Engineer: The target is a DUF2383 domain-containing protein from a Gammaproteobacteria bacterium.

Target sequence: MNKRIETEIKEVSNLIDINNDACEFYKKAEEKVEDQHLRSEFVGLRQLHSNVVTKLQSEIASRNVKPEDIQPSETVAGKANRYFGELMAAITPDTDARFISRLEEAEDRCLHSMEEVVKNQDISSELKTVLMNQYDELKKSHDHMRTLKKIRAA

Starting binder sequence: MSRERRERILKLFDKLIEVYKELLKELERKRKRSKGDGEESREIKWQIEFVKRMLAMFKEMRERLARLRDDDDDDDDWIRLFLRRFRQ

This is the structural model for those sequences.
Amino acid sequence: MNKRIETEIKEVSNLIDINNDACEFYKKAEEKVEDQHLRSEFVGLRQLHSNVVTKLQSEIASRNVKPEDIQPSETVAGKANRYFGELMAAITPDTDARFISRLEEAEDRCLHSMEEVVKNQDISSELKTVLMNQYDELKKSHDHMRTLKKIRAA
Amino acid sequence: MSRERRERILKLFDKLIEVYKELLKELERKRKRSKGDGEESREIKWQIEFVKRMLAMFKEMRERLARLRDDDDDDDDWIRLFLRRFRQ
Repeated sequence: MNKRIETEIKEVSNLIDINNDACEFYKKAEEKVEDQHLRSEFVGLRQLHSNVVTKLQSEIASRNVKPEDIQPSETVAGKANRYFGELMAAITPDTDARFISRLEEAEDRCLHSMEEVVKNQDISSELKTVLMNQYDELKKSHDHMRTLKKIRAA
Repeated sequence: MSRERRERILKLFDKLIEVYKELLKELERKRKRSKGDGEESREIKWQIEFVKRMLAMFKEMRERLARLRDDDDDDDDWIRLFLRRFRQ
């Protein structure tokens, strides 16, 4: 029981960080992309990930968590993906296409990390139900970004 | 490519190299903790090799860009080489 709770805190804290990385990346992309319609799409997708972060924080708040478990922290992997996206955008003439491609990678990361926890981690059935609902929302975001990537492909 | 754009790209390379070095350290620590032979251990090993390959590519491409002369029109070739290597 204590090990399960420790696992739940650890895994949800990691999911918070990964989804917050996506939020921060969308925010950077919103500042840099040239297409106004695309910027509007990014705002909406950022809000989806922000809602996921808020729900995850609410879900573990009752587990006597430490501040560092619940407060988002930028992951090294997220920072790597963001800087790579910025580099690609600076190198190529189609800045918007580069941000779309790297944000699709960020969406992939969010979706797969959620799936991994649901399928492979020792968590309560109650938490598993919450995470499965969040997975459905992340799938919508992932599929939307993949569609934007397909449309933008040259 | 303008001198300002070139310098911005070089700075982004420096940041990226630093972050990938940190990512490599994080993955190596995770590998030591997972000292099993399961799928997780194999996946971490693949991630480490991928990060090492990307780091080597970033270092090489940064140095090549830094060596380009102003009177040379090779920056289009450099861009094509970089994008081709990304697909490797």

Analyst: All structures and binding outcomes here are computed predictions, not measurements.

Engineer: The first candidate is E26K/L83F. Binder E26, in helix 1, rests on target V76, while binder L83, in helix 3, grazes target M88 and T92. Keep, cut, or indifferent?

Analyst: Cut; predicted binding worsens. K26 still meets V76, F83 lies against target M88 and I91, and binder L16 picks up target L87. The added packing doesn't explain the loss, and either mutation could be responsible.

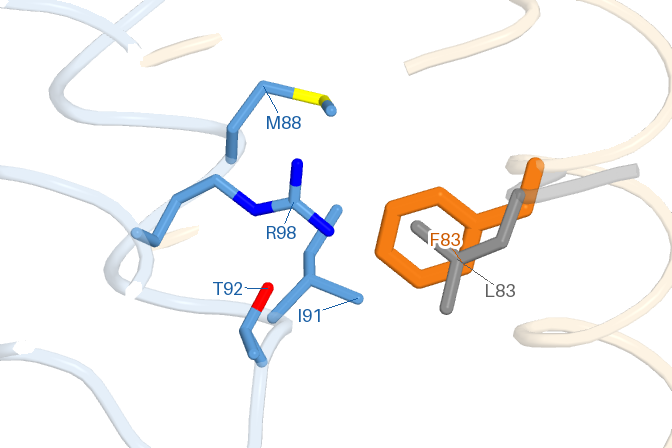
L83F near target M88, I91 and T92, with the old side chain gray, the new one orange and target residues blue. These views use one predicted model apiece and draw its polar contacts as dashes; the text goes by what most predictions agree on, which may be fewer bonds.

Engineer: Back on the starting design, binder E22 touches target V76 and binder I79 touches target I91. Is binding gained or reduced with E22Q/I79V?

Analyst: Neither; it's predicted to be about the same, so the starting design stays. Both new residues keep those partners, suggesting that the contacts need neither glutamate's charge nor isoleucine's extra carbon.

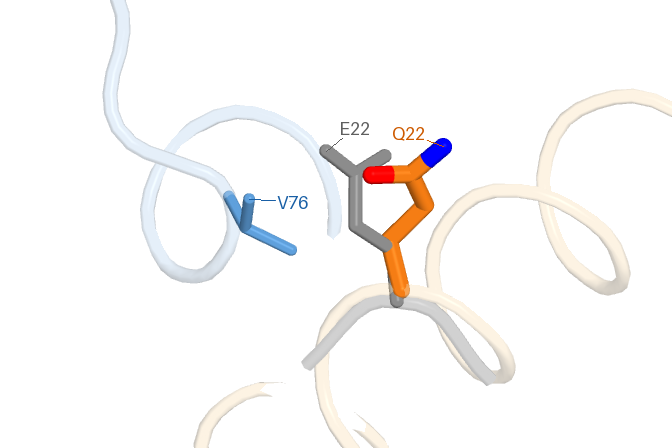
E22Q beside target V76.

Engineer: In helix 1, binder R5 hydrogen-bonds to the backbone of target A90 and I91, and binder I9 packs against the same residues. Does R5M/I9E make a better binder?

Analyst: No, it's predicted to be far poorer, and the binder can't be placed reliably on the target. Methionine cannot donate arginine's side-chain hydrogen bonds, and glutamate brings charge to a nonpolar patch. Either or both could undo this end of the interface.

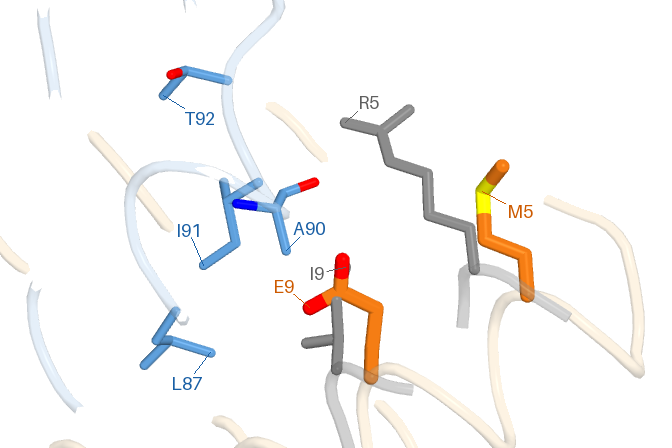
R5M/I9E overlaid on the earlier design's pose, near target L87, A90, I91 and T92.

Engineer: Binder F50, in helix 2, has no consistent contact with the target. Would you expect F50H to help engagement?

Analyst: Yes, it's predicted to help, and this becomes the best design so far. H50 makes no lasting contact either, so the interface doesn't explain the gain. A more polar ring might suit its surroundings in the binder.

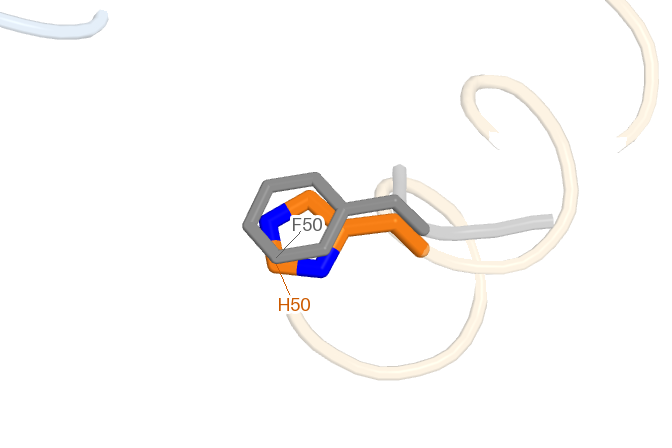
F50H, with no target residue close enough to draw.

Engineer: With H50 in place, how does Y20V affect the favourability of binding? Binder Y20, in helix 1, sits against target A80.

Analyst: Computed favourability is essentially unaffected, so Y20 stays. The shorter valine loses A80, while binder V19 gains target V76. The tyrosine's contact appears dispensable.

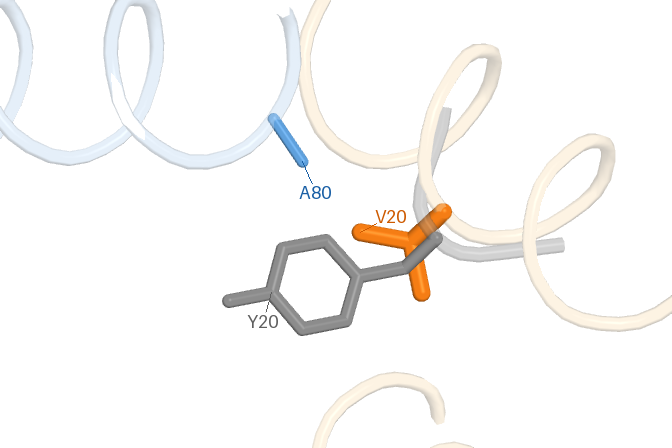
Y20V beside target A80.

Engineer: Binder L16, also in helix 1, lies among target A80, Y83 and F84. Does L16I bind more tightly or more loosely than the best design so far?

Analyst: Neither; it's modelled to bind about as well and isn't adopted. I16 keeps Y83 and F84 but loses A80, and binder F58 reaches target L87. The site seems to tolerate a differently branched hydrophobic side chain.

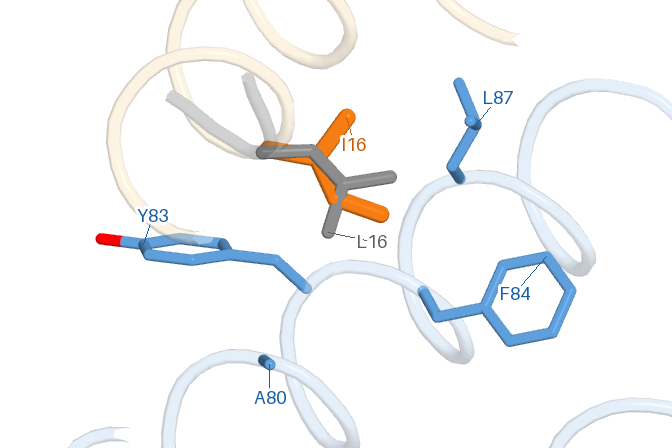
L16I among target A80, Y83, F84 and L87.

Engineer: Binder F86, in helix 3, leans on target F84. Give me a call on F86W: keep, cut, or indifferent?

Analyst: Indifferent; predicted binding is flat, so F86 remains. The larger ring keeps F84 and adds target M88, while binder L16 trades target A80 for L87. Phenylalanine may already supply the packing that matters here.

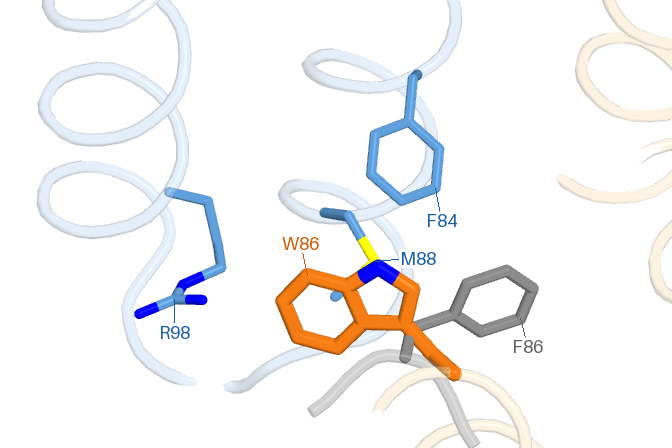
F86W near target F84, M88 and R98.

Engineer: Binder K15 lies along target Y83, and binder L16 contacts target A80, Y83 and F84. Is binding gained or reduced with K15I/L16V?

Analyst: Gained, in the prediction, and both mutations join F50H in the best design so far. I15 keeps Y83, and V16 meets target Y83 and L87. Binder F13 gains target I91 and binder F58 gains target L87, though binder V19 loses Y83. Isoleucine may suit the aromatic ring better than charged lysine, and the smaller valine may let neighbours settle closer, but their effects can't be separated.

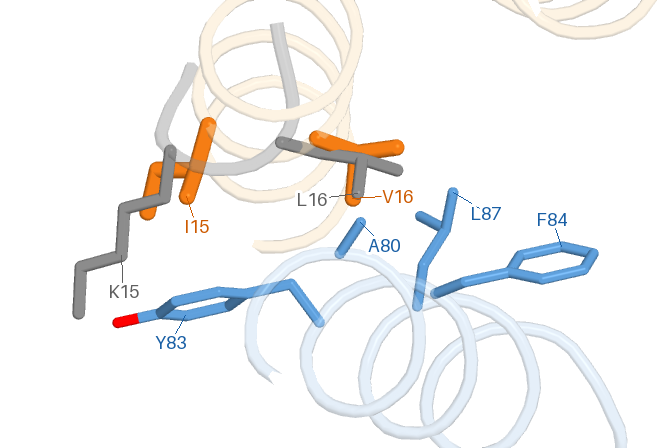
K15I/L16V among target A80, Y83, F84 and L87.

Engineer: In that design, binder E22 still contacts target V76. Is the E22L version a better binder?

Analyst: No, it's predicted to be poorer. Despite being hydrophobic, leucine only brushes V76. Since glutamine is tolerated in E22Q/I79V, this position may prefer a long side chain whose polar tip can face water.

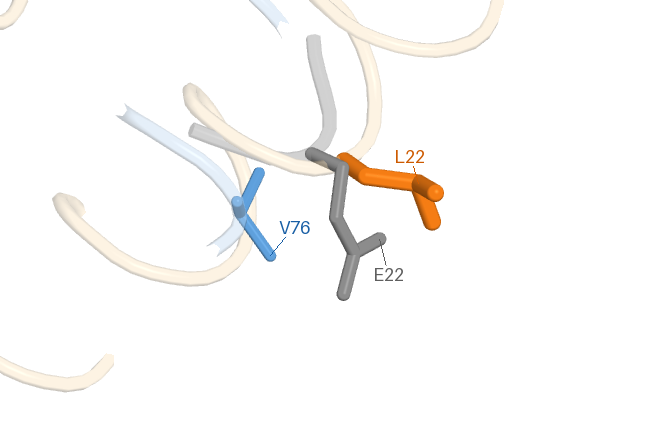
E22L beside target V76.

Engineer: Binder R33, further along helix 1, has no regular partner on the target. Would you expect R33E to help?

Analyst: No, modelled engagement seems unaffected, and R33 stays. E33 is also off the interface, which is probably why reversing the charge matters so little.

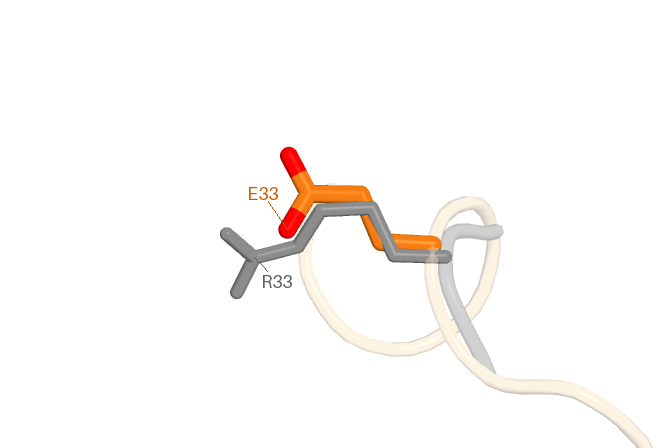
R33E, with no target residue near enough to show.

Engineer: Binder E26 rests against target V76. What does E26Q do to the favourability of binding?

Analyst: It's predicted to stay level, so E26 is retained. Glutamine is similar in shape and keeps the V76 contact, which suggests that the negative charge is unnecessary.

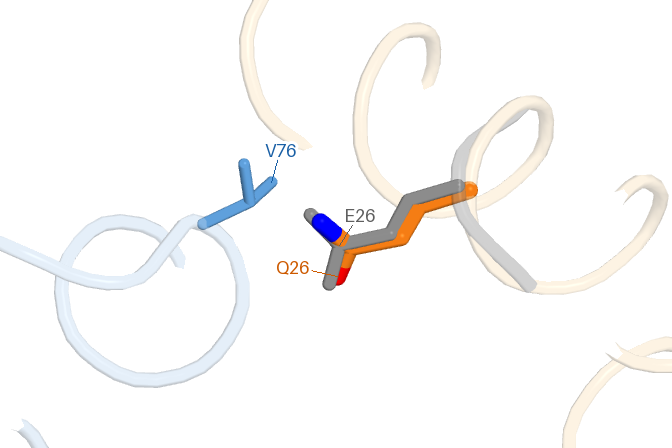
E26Q beside target V76.

Engineer: Binder E7, in helix 1, makes no persistent target contact, while binder I79, in helix 3, meets target I91. Does E7R/I79V bind more tightly or more loosely?

Analyst: Neither; expected binding is about the same, and the pair isn't carried forward. R7 stays off the interface and V79 keeps I91. Once again, valine seems large enough for that contact.

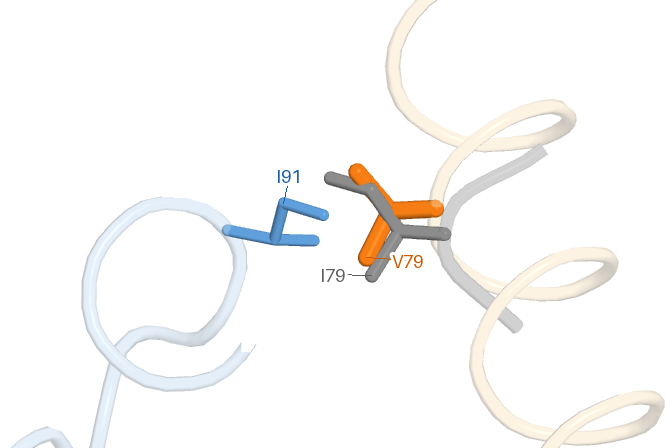
I79V beside target I91.

Engineer: Binder L23, in helix 1, packs against target V76 and A77. Binder E39, in helix 2, has no stable target contact. What's the call on L23W/E39F?

Analyst: Cut; predicted binding is far worse. W23 keeps both partners and adds target A80, while F39 finds none. The bulky tryptophan might disturb the fit against these small residues, or phenylalanine might unsettle helix 2. The contacts alone don't account for the drop.

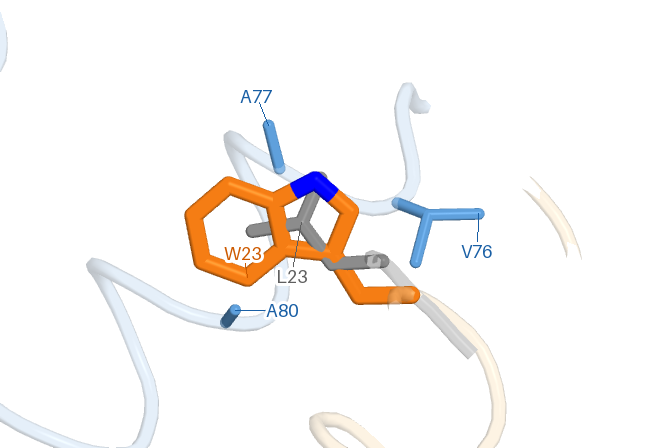
L23W near target V76, A77 and A80.

Engineer: Binder L12, in helix 1, lies against target E86 and L87, and binder E43, in helix 2, skims target H112. Is binding gained or reduced with L12K/E43P?

Analyst: Reduced, by the prediction. K12 contacts target L87 and A90 but loses E86, and P43 has no steady partner. Binder V19 regains target Y83, and binder E22 forms a salt bridge with target K79. Those gains may be outweighed by lysine's charge beside nonpolar residues, by proline disrupting the helix, or by both.

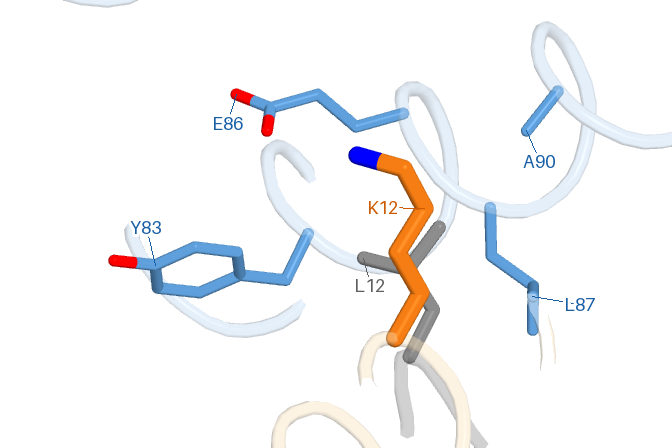
L12K among target Y83, E86, L87 and A90.

Engineer: Binder L12 has those same partners, E86 and L87, and binder F58, in helix 2, contacts target F84 and L87. Does L12I/F58Q beat the best design so far?

Analyst: No, it's modelled as a poorer binder. I12 keeps only L87, and Q58 hardly reaches F84. Binder V16 gains target F84, but binder F13 loses target I91. Thinner hydrophobic packing is a plausible cause, though neither mutation is isolated.

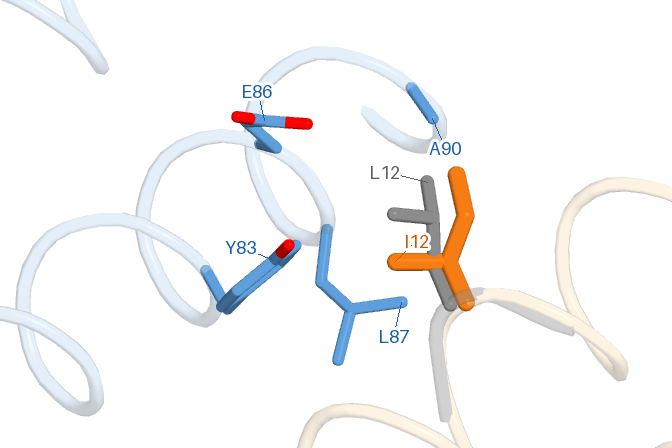
L12I among target Y83, E86, L87 and A90.

Engineer: Binder L83 makes only glancing contact with target M88 and T92. Would you expect L83V to help engagement?

Analyst: Yes, it's predicted to help, and it joins the best design so far. V83 merely grazes T92, so no new contact explains the gain. Less bulk may let helix 3 sit more comfortably. That would fit the loss with E26K/L83F, although the second mutation there clouds the comparison.

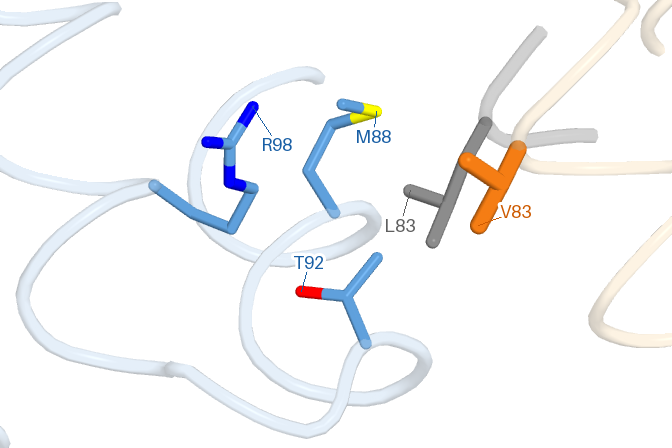
L83V near target M88, T92 and R98.

Engineer: Binder I15 contacts target Y83, and binder F86 contacts target F84. With V83 in place, how does I15M/F86Y affect the favourability of binding?

Analyst: Computed favourability hardly moves, so neither mutation is kept. M15 holds Y83, while Y86 keeps F84, adds target M88 and hydrogen-bonds to target R102. Binder V19 regains Y83, but binder F82 loses target L87, and binder R87 comes near target R98, another positive charge. The gains and costs may cancel.

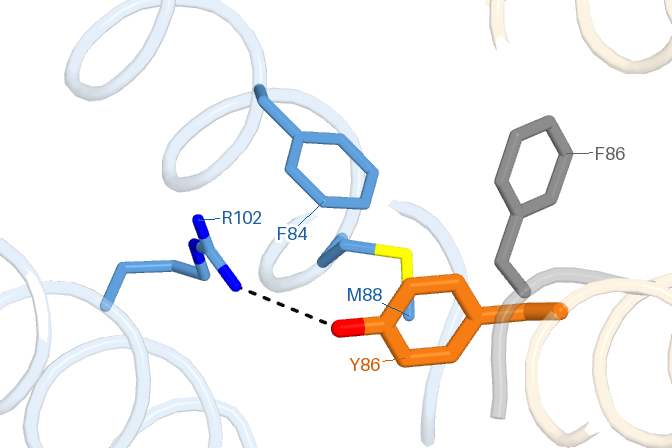
F86Y near target F84, M88 and R102.

Engineer: Which design is best overall?

Analyst: The one carrying K15I/L16V/F50H/L83V. It's predicted to bind far better than the starting design, and its interface is modelled with confidence.

Final sequence: MSRERRERILKLFDIVIEVYKELLKELERKRKRSKGDGEESREIKWQIEHVKRMLAMFKEMRERLARLRDDDDDDDDWIRLFVRRFRQ

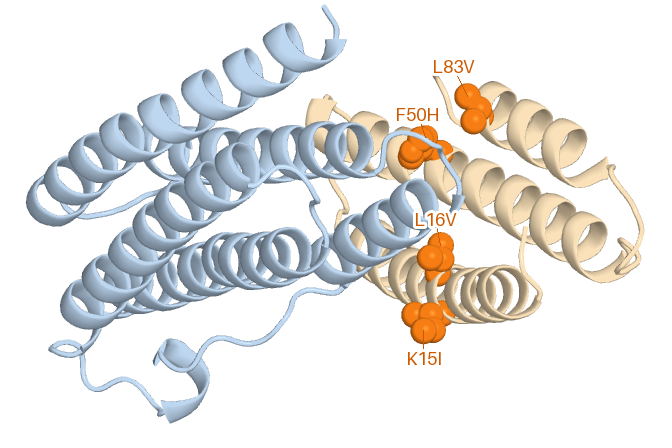
The final complex, with the target pale blue, the binder pale orange and the side chains changed by K15I/L16V/F50H/L83V as orange spheres.

Engineer: What does this target want from a binder?

Analyst: The predictions favour mostly hydrophobic coverage of the target helix from V76 to I91. In the middle, aliphatic binder residues L12, I15 and V16 cover target Y83, E86 and L87, while binder M54, F58 and F86 gather around target F84. Other aromatic rings are tolerated at binder position 86, with no clear benefit.

At one end, nonpolar binder residues I9, F13, W78, I79 and F82 surround target I91, and binder R5 donates hydrogen bonds to the target backbone. At the other, binder V19 and L23 cover the stretch from target V76 to A80, alongside binder positions 22 and 26, where glutamate or glutamine serves. Histidine at binder position 50 and the smaller valine at 83 are favoured despite little or no contact.

The predictions argue against leucine at binder position 22. Less certainly, because the mutations come in pairs, they discourage losing R5, charge at 9 or 12, a polar residue at 58, bulky rings at 23 or 83, and proline in helix 2. Extra contacts alone are no guarantee of better predicted binding.